Engineer: The target is a FeoA-like domain protein, annotated as a ferrous iron transporter component, from an unclassified Candidatus Epulonipiscium. Its sequence is: MQLLEANERVNYRVKSVVGTEEIKSFLSTLGCYENKEIVVLKKTKSNYIVGINGVRYGIDVDIATAIEVI

The starting binder is a nanobody: QVQLQESGGGLVQPGGSLRLSCAASGLTFSIRSMGWFRQAPGKEREFVAMIFWRSGLTDYADSVKGRFTISRDNGKNTVYLQMDSLKPEDTAVYYCAASIRGIIPIEDPSFYDSWGQGTQVTVSS

Where does it sit?

Analyst: It covers the target's strands around I49 and R56 to D60, and a helical patch at F26 and L30. Numbering is sequential along each chain, not by antibody convention. Every structure and binding effect here is computed, not observed.

Engineer: Binder I104, in CDR3, makes a backbone hydrogen bond with target G58. What does I104V do?

Analyst: The model finds binding about as likely as before. Valine keeps the bond, which needs no particular side chain. The parent sequence, meaning the best design so far, stays.

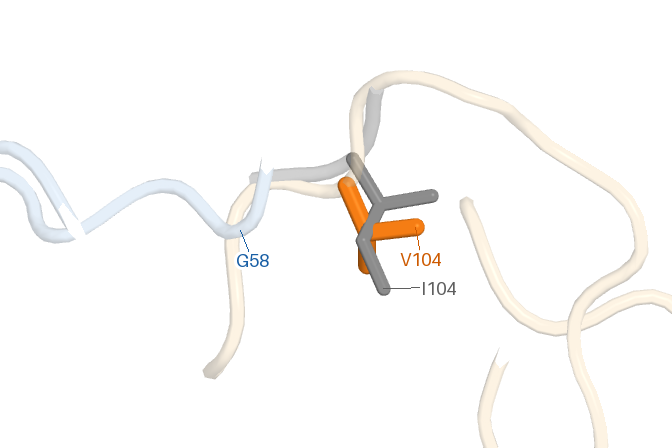
I104V beside target G58, with the old side chain gray, the new orange and the target blue. Throughout, dashed lines are the polar contacts of just the one model drawn; the discussion ignores those that don't recur across predictions.

Engineer: Binder F111 rests against target F26 and L30. What about F111W?

Analyst: The predicted chance of binding holds level, and the edit is dropped. Tryptophan touches the same residues.

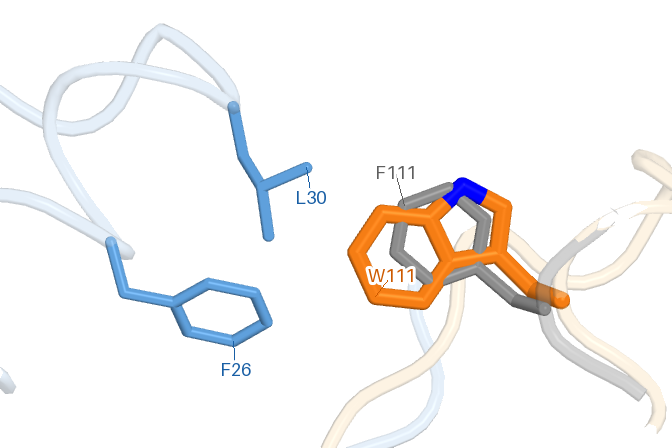
F111W with target F26 and L30.

Engineer: In CDR2, F52 touches target N47, I49 and G58, while L57 touches target K42, T44, N47 and I49. And F52D with L57I?

Analyst: That design is less likely to bind, by the model. Isoleucine keeps leucine's partners. Aspartate hydrogen-bonds to target N47 but leaves I49 and G58 and lies near D60, while binder S55 loses its N47 bond. Charge repulsion and lost packing are plausible causes, though neither edit is isolated.

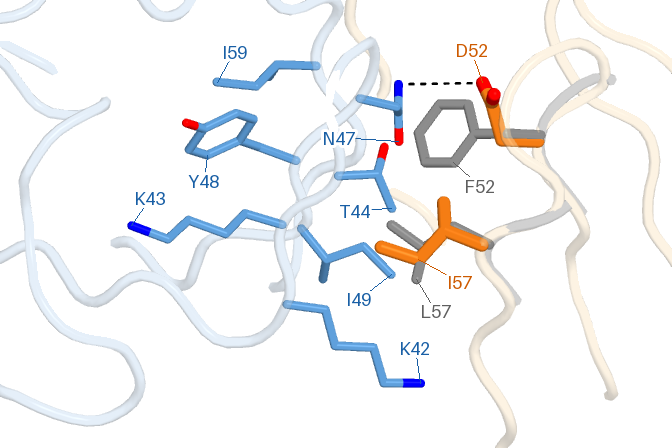
F52D and L57I among target K42, T44, N47 and I49.

Engineer: What if that same phenylalanine changes alone, as F52I?

Analyst: Modelled binding is no more or less likely, so F52 stays. Isoleucine leaves target G58 but still covers N47 and I49, suggesting that a nonaromatic hydrophobe can serve.

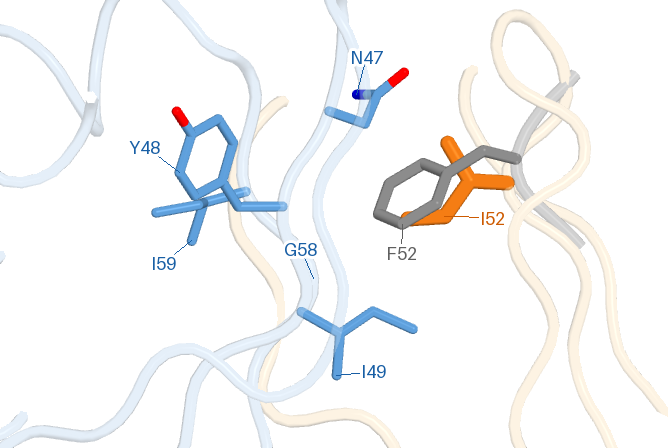
F52I near target N47, I49 and G58.

Engineer: Binder G102 pairs its backbone with that of target D60. How does G102K fare?

Analyst: By the model it is more likely to bind, and it becomes the parent sequence. Lysine keeps the backbone bond, lies against D60 and forms a salt bridge with target D62. Matching this acidic patch probably helps, as may new packing of binder I103 against target L27 and binder I104 against target G58.

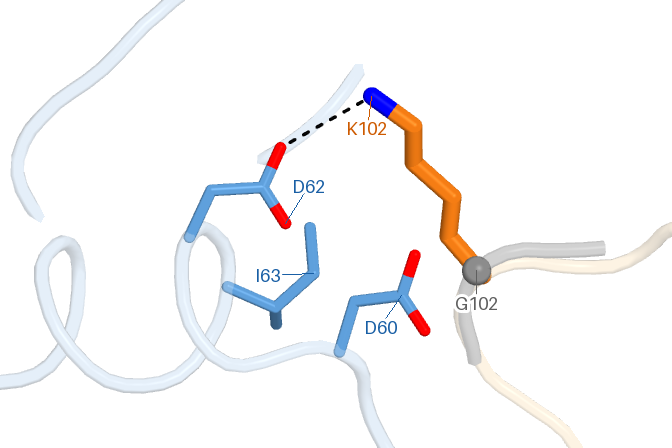
G102K with target D60, D62 and I63.

Engineer: Binder R32 has a salt bridge to target D60, and binder L57 lies across target K42, T44, N47 and I49. What of R32Y plus L57W?

Analyst: Binding becomes far less likely in the model. Tyrosine only grazes D60, and tryptophan loses N47. Binder T58 also loses its bond to target K42, and binder D59 its packing against target I49 and R56. The missing salt bridge, crowding in CDR2, or both could be responsible.

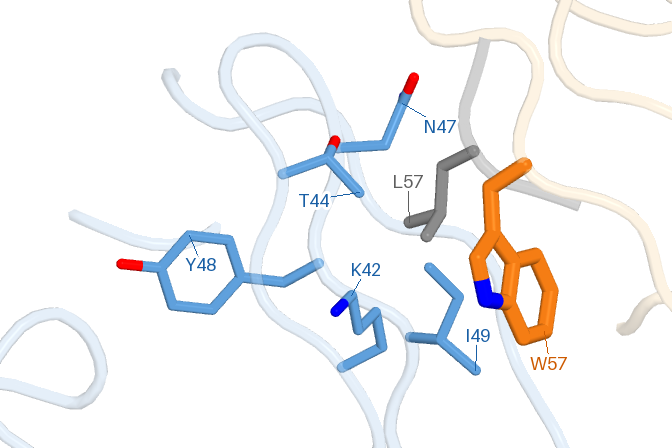
L57W among target K42, T44, N47 and I49.

Engineer: Binder P105 currently touches target Y57. What follows from P105A?

Analyst: The model rates this design more likely to bind, so A105 joins K102 in the parent sequence. Alanine still touches Y57, and binder I103 loses target L27. These contacts don't explain the gain.

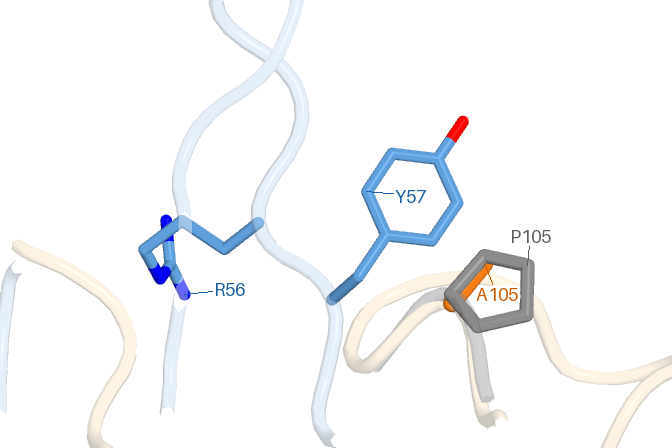
P105A beside target R56 and Y57.

Engineer: The backbone of binder T58 hydrogen-bonds to target K42. And T58P?

Analyst: It makes little predicted difference and isn't kept. Proline loses that bond and just brushes target I49, while binder L57 leaves target N47. The bond appears dispensable.

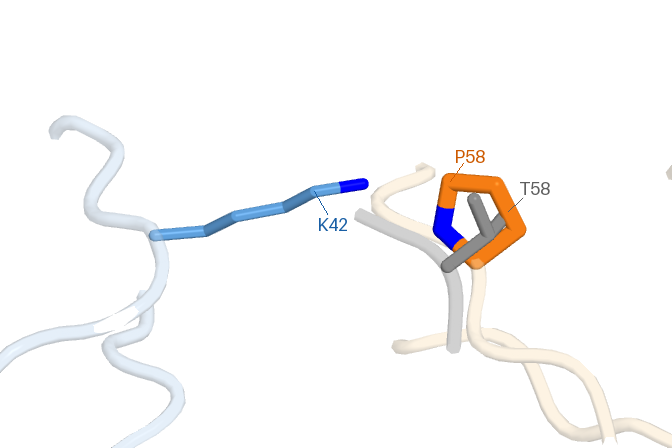
T58P near target K42.

Engineer: Binder K102 engages target D60 and D62, and binder A105 meets target Y57. What happens with K102V and A105P?

Analyst: Together they leave the nanobody less likely to bind, by the model. The D60 and Y57 contacts persist, but the D62 salt bridge goes. That loss may matter, yet restoring proline also undoes an earlier gain, so the blame can't be apportioned.

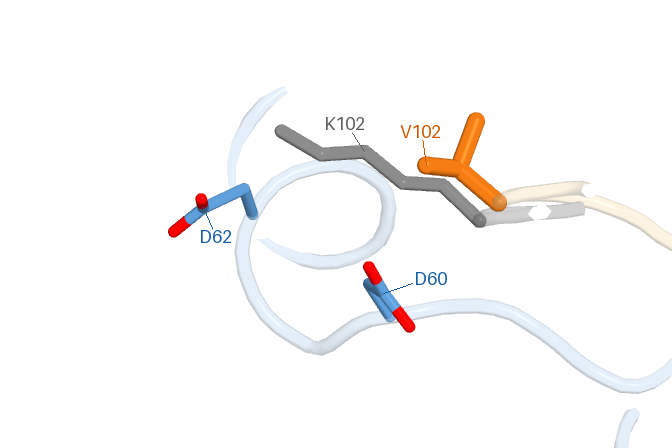
K102V with target D60 and D62.

Engineer: Binder I103 nestles among target F26, I59 and I63. How about I103V?

Analyst: The computed outlook is much the same, and I103 remains. Valine reaches the same residues, so a slightly smaller hydrophobe seems sufficient.

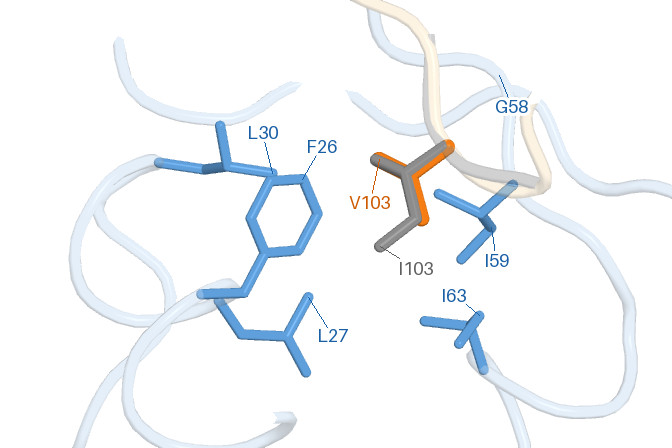
I103V among target F26, I59 and I63.

Engineer: Binder D59 forms salt bridges with target K42 and R56 and leans on I49 and R56. What does D59N do?

Analyst: It is about as likely to bind, by the model, and is set aside. Asparagine loses the bridges and only skims I49 and R56, and some neighbouring packing goes too. The contacts don't explain why this costs so little.

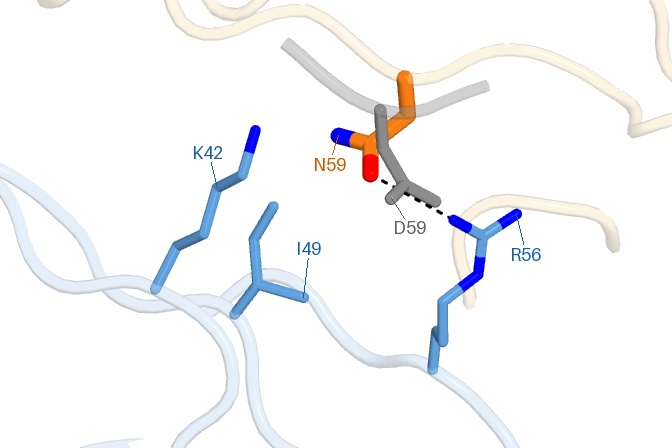
D59N with target K42, I49 and R56.

Engineer: Binder I106 touches target I49, R56, Y57 and G58, with a backbone bond to R56. And I106L?

Analyst: The prediction hardly moves, so the parent sequence stands. Leucine loses G58 but keeps the rest, and binder Y60 gains a backbone hydrogen bond to target R56, perhaps offsetting packing lost around that arginine.

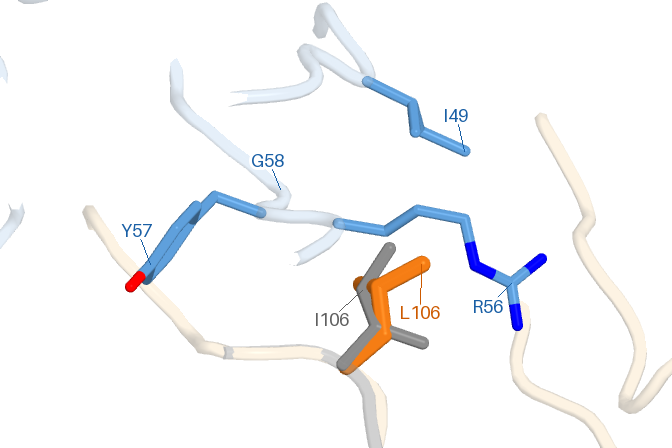
I106L against target I49, R56, Y57 and G58.

Engineer: Binder I104 now both bonds to and rests against target G58, while binder F111 scarcely reaches target F26. What about I104V with F111W?

Analyst: This pair is more likely to bind, according to the model, and both edits enter the parent sequence. Valine preserves the G58 contacts, and tryptophan spreads over target F26, L30 and Y57. The larger ring may restore coverage that phenylalanine has lost. Each edit is neutral alone in the starting design, so the gain could depend on their pairing or on K102 and A105.

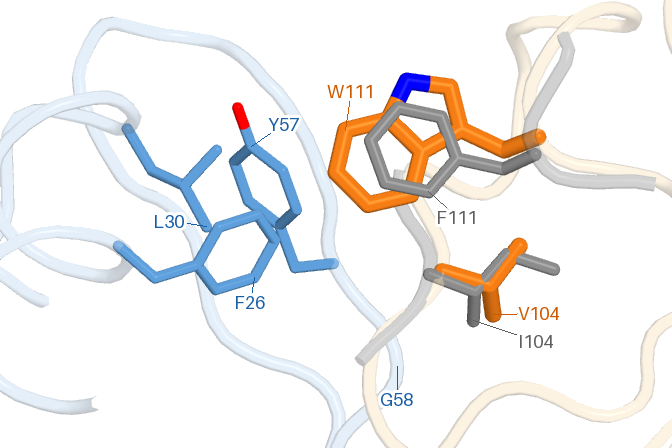
I104V and F111W with target F26, L30, Y57 and G58.

Engineer: Binder D108 has no lasting target contact. What comes of D108N?

Analyst: Predicted binding is essentially unchanged, and D108 stays. Asparagine finds no steady partner either, which is probably why.

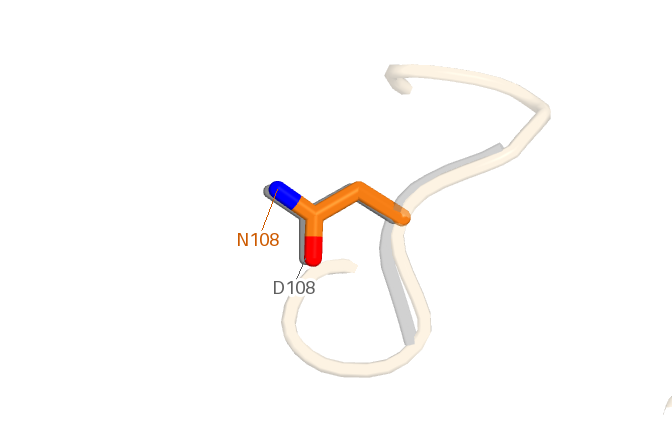
D108N, with no target residue close enough to draw.

Engineer: Binder S55 hydrogen-bonds to target N47, and binder E107 lies against target R56 in a salt bridge. And S55Y with E107Y?

Analyst: The model puts it level with the parent sequence, which is retained. Binder Y55 instead touches target T44, K45 and S46. Binder Y107 meets R56 without a salt bridge, and binder D59 loses its bridge to target K42. New packing may balance the polar losses.

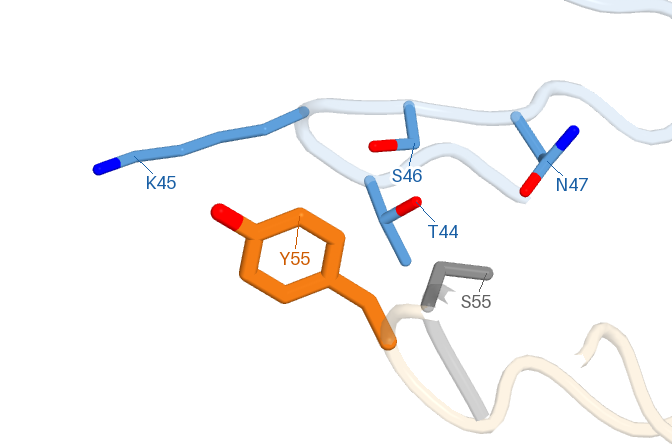
S55Y beside target T44, K45, S46 and N47.

Engineer: Binder T58 bonds to target K42, and binder I106 covers target I49 and R56 to G58. How do T58S and I106L fare together?

Analyst: Binding is again about equally likely in the model, so neither is adopted. Both backbone bonds survive, which may be why, although leucine loses G58. Target R56 gains a bond to binder Y60, but loses packing with binder E107 and has the like-charged binder K65 nearby.

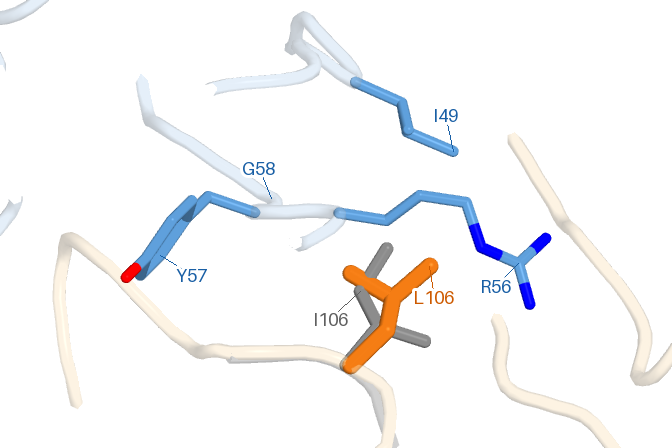
I106L with target I49, R56, Y57 and G58.

Engineer: Which design is best overall?

Analyst: The one carrying G102K, I104V, P105A and F111W, which the model finds far more likely to bind than the start, with a confidently predicted interface: QVQLQESGGGLVQPGGSLRLSCAASGLTFSIRSMGWFRQAPGKEREFVAMIFWRSGLTDYADSVKGRFTISRDNGKNTVYLQMDSLKPEDTAVYYCAASIRKIVAIEDPSWYDSWGQGTQVTVSS

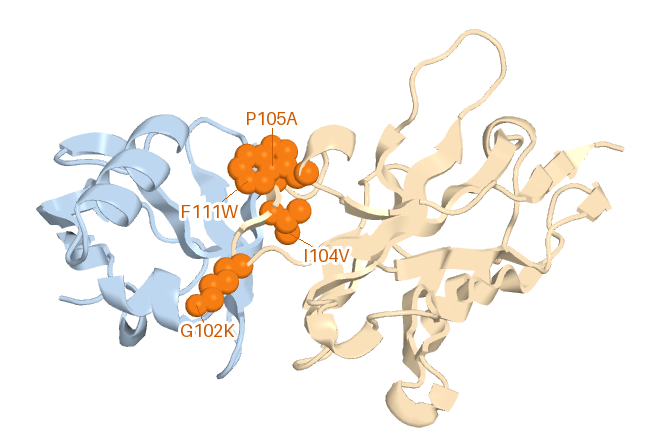
The final complex, with the target pale blue, the binder pale orange and side chains that differ from the start as orange spheres.

Engineer: What does this target want from a binder?

Analyst: The predictions favor a CDR3 whose backbone at 102, 104 and 106 pairs with target D60, G58 and R56. On the binder, they favor lysine at 102 to reach target D62, alanine over proline at 105, and tryptophan at 111, alongside valine at 104, to cover target F26, L30 and Y57. Aliphatic side chains suit binder 103 and 106, and hydrophobes at binder 52 and 57 cover target N47 and I49. Binder 55, 58, 59, 107 and 108 tolerate the edits tried.

The predictions also favor keeping binder R32 opposite target D60, and avoiding an acid at binder 52, tryptophan at 57 and valine at 102, though each of these cautions comes from paired edits.